Designing a minibinder against an ABC transporter substrate-binding protein

The target is an ABC transporter substrate-binding protein from Pseudomonadota, and the starting design is a minibinder of 79 residues. All structures and binding outcomes here are predicted by a model, and none is measured in an assay.

Target sequence: MTRFKTLLAVSILLLSAAALAQKERGAVEVVRETTNELFTLVDNNRQKYENDVQALRDDIRPILLDEVDTLYSGRLVLGRSARGMDSGKVEEFADALSDLLIRRYADGLLDFRTRDQVDILPLSGENTERMTRVKTRVTLDNGEQAPVDYVFRKTDDGWKIFDVIVEGISYVTTFRNQIGEAIRQEGFDTTLDKLQRGELQIETDG

Starting design: EFDEILERLDIAEEVLNEIREILAEVLIFLAEISSRSGGSKDSREEIEIIRKVIEELLSKVQERYFELMEIEIEELEED

Predicted structure:
């Protein structure tokens, strides 16, 4: 084997090892690295985002899509409403829900000044590959701390978030109850259309 | 039967959701009381202890809720 083919083969092996190392990244490391990435993004572009919040939303979307199991989260929210539903419709719903959450909560990243406002706690309690809860404490501008927990499952692509629990309140559970009611009242297609346009009245953005 | 299982899951979900909502309302109430207590450290410390207990209870209820949702998904895939 020539030196070139040997160096190429070694490079391929090193890339494969790096991919395996990335896949074994734990749930706590996902939270830490994502938090660091989001703060770095905002810190480097704060004036831009204060003048154009849509740019912030557009820039954080791919970061969230890498770390969140949006399809699984969407299925949990839909529950029985997903019975017999085409997988493309479930994906469309999951995308719309993710867009809603970004529109509603992403702007809050501008209120954070340092990474030290997020304290990531050691894992505790019963944790499994089906459900691992990473607990954090977020320091607010008034000095008080709020618990924000991320709920993970392990997938073939690594640990992915499927729920966020803020002060004990699950967004999956809250949206499941509210969106389930909307679907019962107006049907799935109407509810999805309102969700996509930001017009769903379960929670006001106002 | 399959329909009977889903009906029982609905009942369990209603119960869990009612308990979750009650605990969430208690958390909101505790936050409101803490805001009104002013600068009293003793009152805020006692409220914090209660808040942590309620959060632990809510966490346990939420874990059962996720387990019920997972069972539901499995039953729907068998249909």
């Amino acid at each position: 084997m020539t030196r070139f083919k040997t160096l190429l083969a070694v490079s391929i092996l090193l890339l494969s090892a790096a991919a395996l190392a990335q896949k074994e990244r734990g749930a706590v490391e996902v939270v830490r690295e994502t938090t660091n990435e989001l703060f770095t993004l905002v810190d480097n572009n704060r004036q831009k985002y204060e003048n154009d919040v849509q740019a912030l939303r557009d820039d954080i979307r791919p970061i969230l899509l890498d770390e969140v199991d949006t399809l699984y989260s969407g299925r949990l929210v839909l529950g029985r409403s997903a019975r017999g539903m085409d997988s493309g419709k479930v994906e469309e719903f999951a995308d719309a829900l993710s867009d809603l959450l970004i529109r509603r909560y992403a702007d809050g990243l501008l209120d954070f000044r340092t990474r030290d406002q997020v304290d990531i706690l050691p894992l505790s309690g019963e944790n499994t590959e089906r459900m691992t809860r990473v607990k954090t404490r977020v320091t607010l501008d008034n000095g008080e701390q709020a618990p924000v927990d991320y709920v993970f499952r392990k997938t073939d692509d690594g640990w992915k978030i499927f729920d966020v629990i803020v002060e004990g309140i699950s967004y999956v559970t809250t949206f499941r109850n509210q969106i389930g009611e909307a679907i019962r009242q107006e049907g799935f297609d109407t509810t999805l259309d309102k969700l996509q346009r930001g017009e769903l009245q379960i929670e006001t953005d106002g | 039967e399959f329909d009977e299982i889903l009906e029982r899951l609905d009942i369990a979900e209603e119960v869990l959701n009612e308990i979750r909502e009650i605990l969430a309302e208690v958390l909101i109430f505790l936050a409101e009381i803490s805001s009104r207590s002013g600068g009293s450290k003793d009152s805020r410390e006692e409220i914090e202890i209660i808040r942590k207990v309620i959060e632990e209870l809510l966490s346990k209820v939420q874990e059962r809720y996720f387990e019920l949702m997972e069972i539901e998904i499995e039953e729907l895939e068998e249909d």

The binder lays two helices against the target. Its first helix brings Asp10 and Glu13 to the target's Arg80 and Arg176. Its second sets Phe66 against the target's strands and Met69 against its helices. Each trial mutates the parent sequence, meaning the best design so far, and is compared with it.

Trial 1 mutates Phe66 to Tyr. The phenylalanine rests against the target's Met131, Val151, Phe162 and Asp163. When you put this mutation into the binder, predicted affinity rises. Tyrosine keeps those contacts and hydrogen bonds to Asp163, so its hydroxyl probably suits the polar edge of a largely hydrophobic patch. This variant becomes the parent.

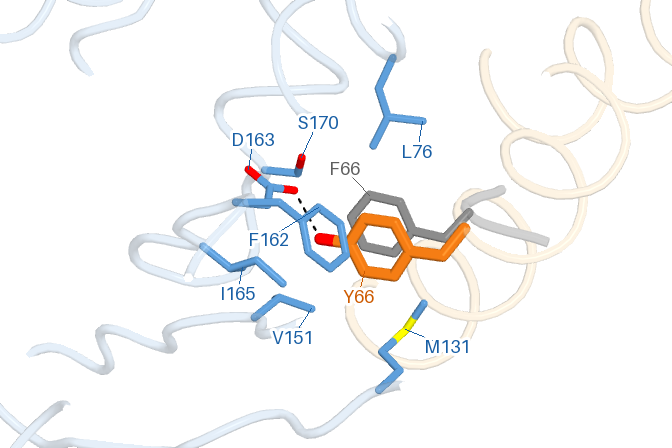
Phe66 to Tyr near the target's Met131, Phe162 and Asp163, with the old side chain gray, the new one orange and target residues blue. Throughout, dashed lines are the polar contacts of just the one model drawn; the text goes by what most predictions agree on, which may be fewer bonds.

Trial 2 combines Glu13 to Asp, Leu27 to Phe, Glu55 to Ile and Met69 to Arg. On the target, Glu13 pairs with Arg176, Leu27 and Glu55 graze Glu167 and Pro147 respectively, and Met69 contacts Leu76, Val172 and Arg176. This binder is predicted to engage the target less tightly than the parent, which stays. Asp13 pairs with the target's Arg80 and Arg176, Phe27 meets its Glu167, and Ile55 its Gly168. Arg69, however, puts positive charge beside the target's Arg176. Repulsion is a plausible cause, though no mutation is isolated.

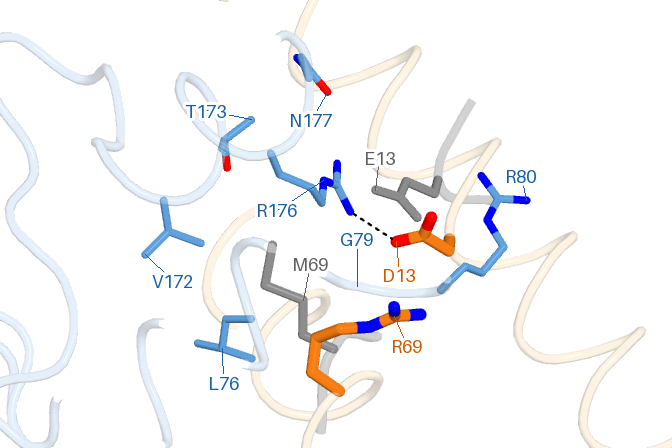
Met69 to Arg and Glu13 to Asp, with the target's Leu76, Arg80 and Arg176.

Trial 3 mutates Tyr66 to Arg, replacing the ring that covers the strand patch and bonds to the target's Asp163. The effect on predicted binding is a large reduction. Arginine retains the target's Met131 and Phe162 but loses Val151 and Asp163. A flexible, charged chain probably fits this patch poorly, even with an acid nearby. Tyr66 stays.

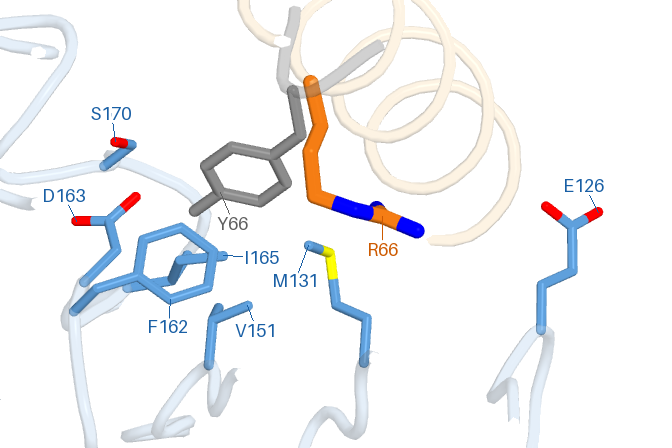
Tyr66 to Arg, with the target's Met131, Val151, Phe162 and Asp163.

Trial 4 combines Phe2 to Glu, Asp10 to Trp, Ser59 to Trp and Tyr66 to Met. Phe2 grazes the target's Arg83, Asp10 pairs with its Arg80, Ser59 hydrogen bonds to its Arg133, and Tyr66 fills the strand patch. Our model suggests that this set greatly hinders recognition, and the parent stays. The variant cannot be placed reliably, so its contacts are unknown. Losing the ring and two polar side chains for bulky ones could each contribute.

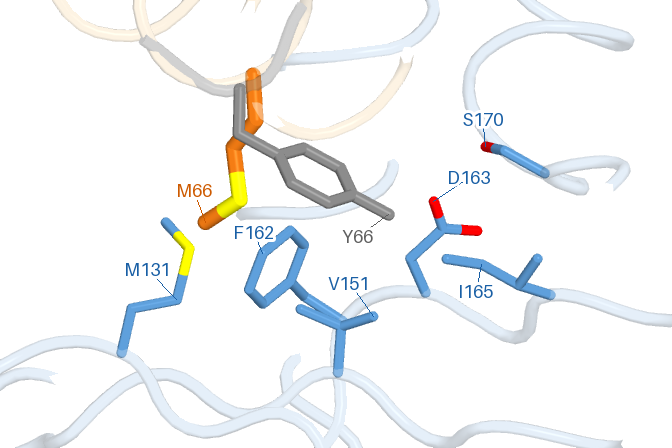
Tyr66 to Met, laid onto the parent's pose, near the target's Met131 and Phe162.

Trial 5 mutates Met69 to Tyr. The methionine lies against the target's Leu76, Val172 and Arg176. Modelled in complex, the variant seems a stronger binder. Tyrosine gives up Val172, keeps the other contacts and hydrogen bonds to the target's Thr173, while the binder's Arg20 gains a bond to the target's Thr174. An uncharged ring with a polar tip probably suits this mixed surface. Tyr69 is carried forward.

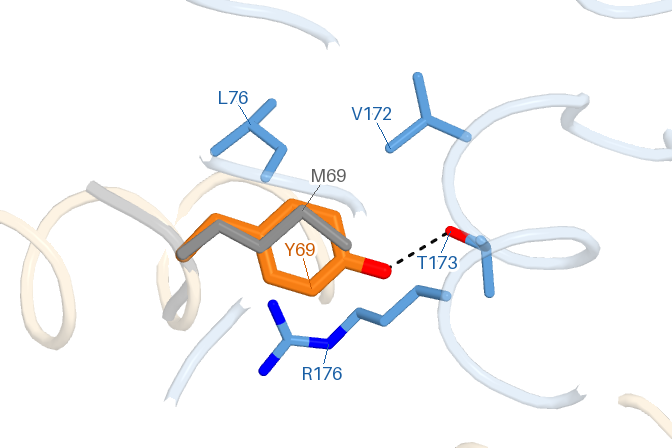
Met69 to Tyr, with the target's Leu76, Val172, Thr173 and Arg176.

Trial 6 mutates Asn17 to Gln, where the parent only brushes the target's Asn177. With this mutation, predicted affinity falls, so Asn17 stays. Glutamine is just as marginal a contact. Elsewhere, the binder's Arg20 loses the target's Thr173 and Thr174, and its Leu58 loses the target's Gly168. The longer side chain may disturb the fit nearby.

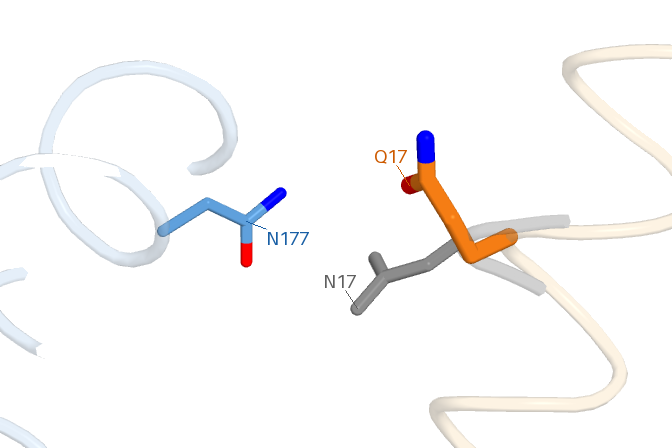
Asn17 to Gln beside the target's Asn177.

Trial 7 combines Glu13 to Tyr, Glu55 to Asp, Glu63 to Met and Glu72 to Asp. Glu13 and Glu72 pair with the target's Arg176, and Glu72 also touches its Gly79 and Arg80. Glu55 lies against the target's Glu167, and Glu63 pairs with its Arg133, close to its Glu126. This binder is expected to hold the target less tightly than the parent, which stays. Tyr13 only hydrogen bonds to Arg176, Asp55 has no lasting contact, Met63 meets the target's Met131, and Asp72 pairs with Arg80 and Arg176. Losing the salt bridges at binder positions 13 and 63 may outweigh the gains.

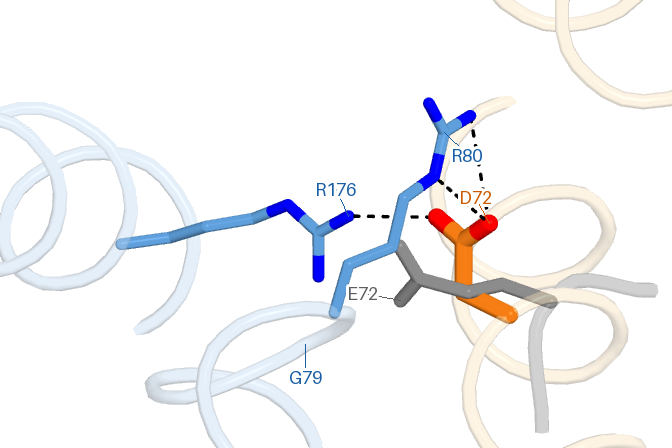
Glu72 to Asp, with the target's Gly79, Arg80 and Arg176.

Trial 8 combines Glu13 to Ile, Glu55 to Thr, Tyr66 to His and Tyr69 to Met. The glutamates contact the target's Arg176 and Glu167 respectively, and the tyrosines bond to its Asp163 and Thr173. Predicted binding is greatly reduced, and the parent stays. His66 preserves the tyrosine's contacts, but Ile13 loses the salt bridge, Thr55 has no stable partner, and Met69 undoes an earlier gain. These losses may add up, and histidine's own effect cannot be separated from them.

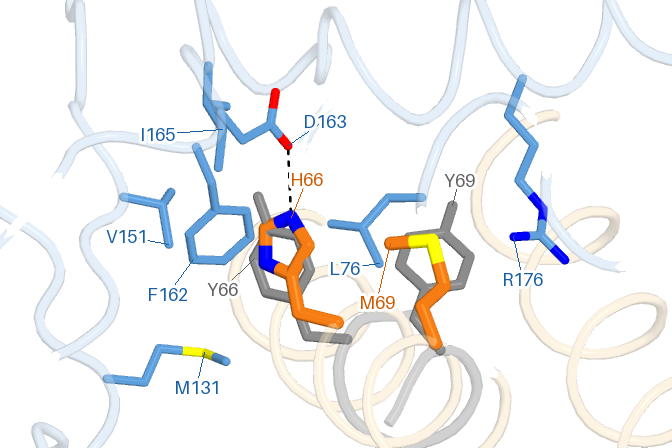
Tyr66 to His and Tyr69 to Met, with the target's Leu76, Phe162, Asp163 and Arg176.

Trial 9 mutates Phe2 to Val, where the ring skims the target's Arg83. Our model suggests that recognition is essentially unaffected. Valine makes equally faint contact, so this position probably contributes little. The parent stays.

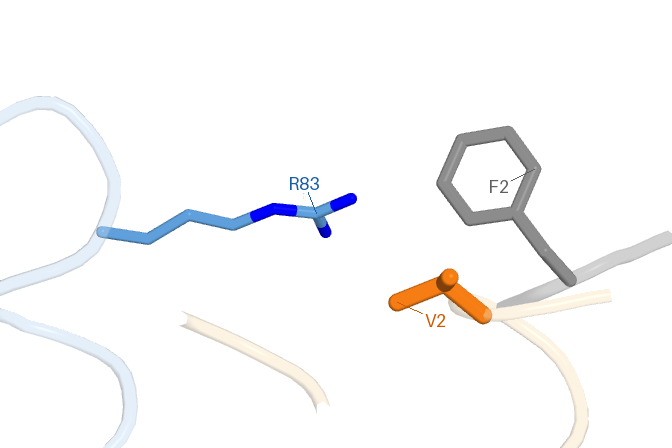
Phe2 to Val beside the target's Arg83.

Trial 10 combines Phe2 to Val, Glu7 to Asp, Ala24 to Leu and Tyr65 to Leu. Phe2 and Glu7 graze the target's Arg83 and Arg80 respectively, Ala24 has no regular partner, and Tyr65 rests on the target's Thr173. The modelled variant appears to bind more strongly. Asp7 forms a salt bridge with Arg80 and Leu24 reaches the target's Ile169, while Val2 and Leu65 make only light contact. The new charge pair and hydrophobic contact are plausible contributors, but neither is tested alone. All four mutations enter the parent sequence.

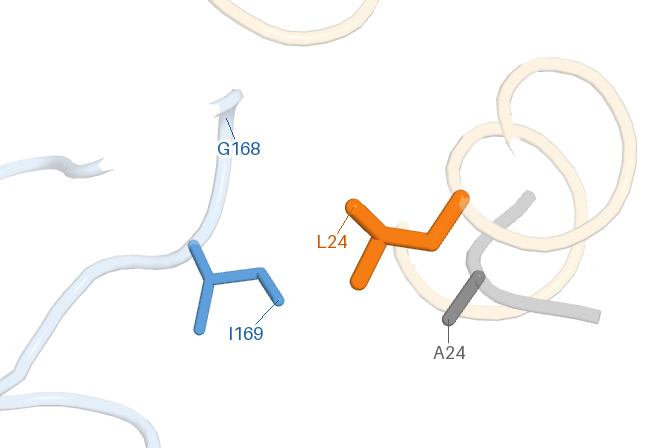
Ala24 to Leu, with the target's Gly168 and Ile169.

Trial 11 mutates Ser59 to Glu. The serine hydrogen bonds to the target's Arg133. With glutamate in its place, predicted affinity holds, and the parent stays. Glu59 leans on Arg133 and pairs with the target's Lys135, but the binder's Lys60 and Arg64 lose their salt bridges to the target's Glu126. The changes may cancel.

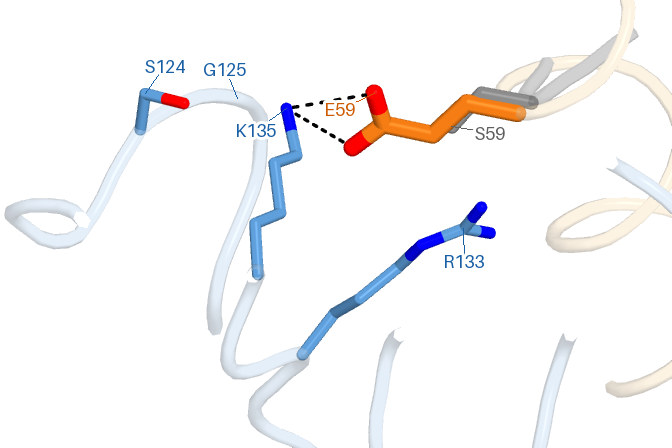
Ser59 to Glu, with the target's Arg133 and Lys135.

Trial 12 mutates Glu77 to Leu, at a position without a consistent target contact. This binder is predicted to engage about as tightly as the parent, which stays. Leucine just brushes the target's Arg75, probably burying too little surface to matter.

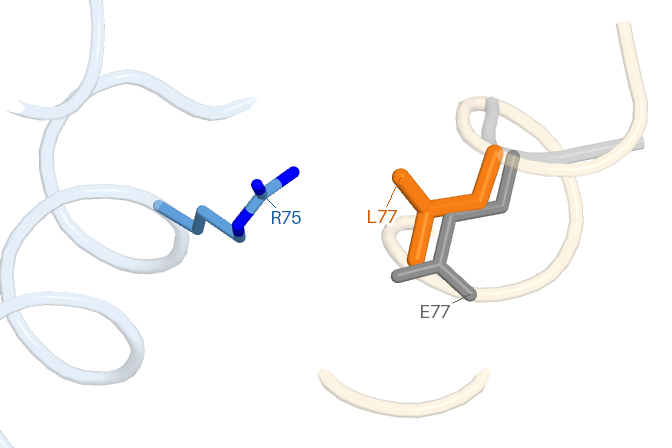
Glu77 to Leu beside the target's Arg75.

Trial 13 mutates Asp3 to Thr. The aspartate forms a salt bridge with the target's Arg83. The mutation does essentially nothing to predicted binding. Threonine hydrogen bonds to the same arginine, which suggests that a neutral polar group suffices here. The parent stays.

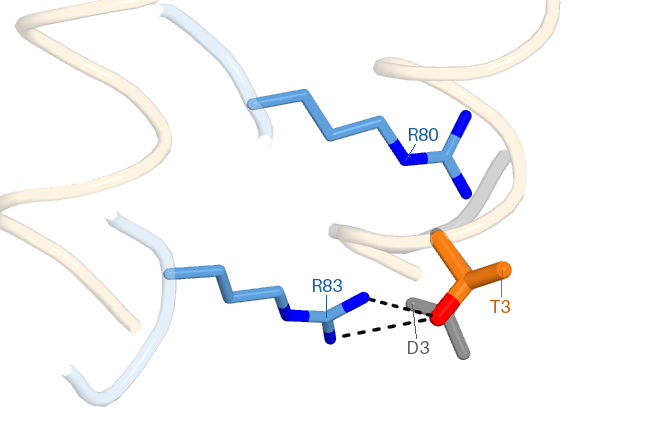
Asp3 to Thr, with the target's Arg80 and Arg83.

Trial 14 mutates Asp10 to Glu, where the parent pairs with the target's Arg80. Our model suggests no real effect on recognition. The salt bridge survives, probably because the flexible arginine accommodates either length of acid. The parent stays.

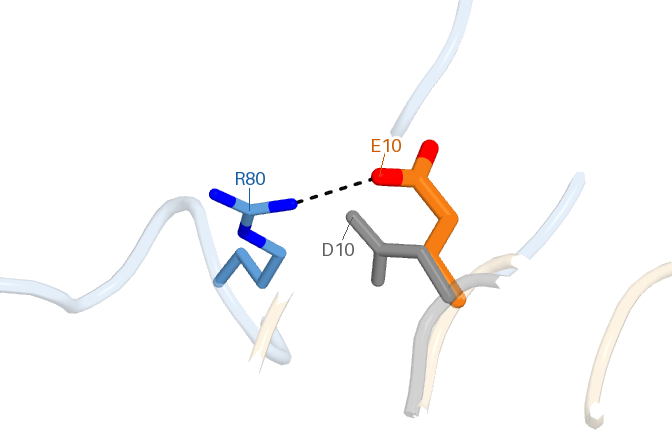
Asp10 to Glu beside the target's Arg80.

Trial 15 mutates Tyr66 to Ile, again replacing the ring on the target's strand patch. In the modelled complex, the variant seems a weaker binder. Isoleucine touches the target's Met131 and Phe162 but misses Val151 and Asp163. Hydrophobicity alone appears insufficient without the ring's shape and reach. Tyr66 stays.

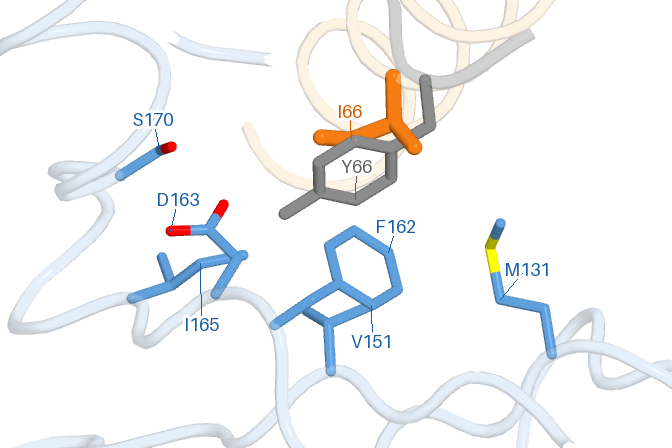
Tyr66 to Ile, with the target's Met131, Val151, Phe162 and Asp163.

Trial 16 combines Leu27 to Asn, Lys60 to His, Tyr66 to Lys and Leu76 to Ala. Leu27 grazes the target's Glu167, Lys60 pairs with its Glu126, Tyr66 covers its strand patch, and the binder's Leu76 rests against its Arg83. With these mutations, predicted affinity falls sharply, and the parent stays. The model finds no dependable placement. Lys66 is a suspect, given the result with arginine, but the other mutations may share the blame.

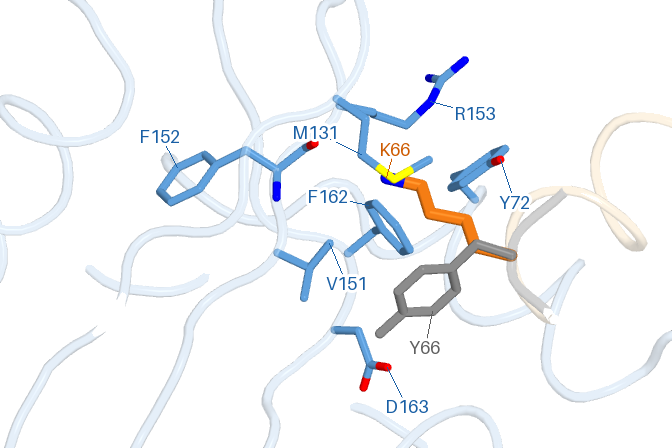
Tyr66 to Lys, laid onto the parent's pose, near the target's Met131, Phe162 and Asp163.

The best design is the one from trial 10, carrying Val2, Asp7, Leu24, Leu65, Tyr66 and Tyr69. It is predicted to bind far better than the start, and its interface is modelled with confidence.

Final design: EVDEILDRLDIAEEVLNEIREILLEVLIFLAEISSRSGGSKDSREEIEIIRKVIEELLSKVQERLYELYEIEIEELEED

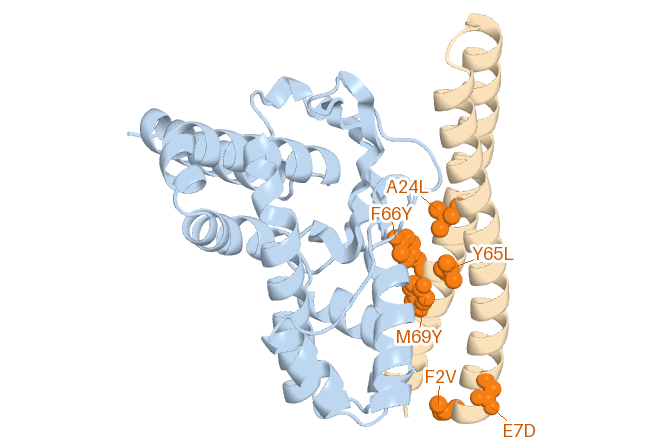
The final complex, with the target pale blue, the binder pale orange and side chains that differ from the start as orange spheres.

The predictions most clearly favor two tyrosines on the binder's second helix. Tyr66 covers the target's Met131, Val151 and Phe162 and bonds to its Asp163, while Tyr69 lies against the target's Leu76 and Arg176 and bonds to its Thr173. Around them, the favored design has acids at binder positions 7, 10, 13 and 72 facing the target's Arg80 and Arg176, and a leucine at 24 reaching the target's Ile169, though their individual contributions are not established. Binder positions 2, 3, 59 and 77 tolerate the substitutions tried singly. The predictions argue against giving up the ring at 66, especially for a positive side chain, and against lengthening Asn17. More tentatively, they disfavor positive charge at 69 and removing the acid at 13.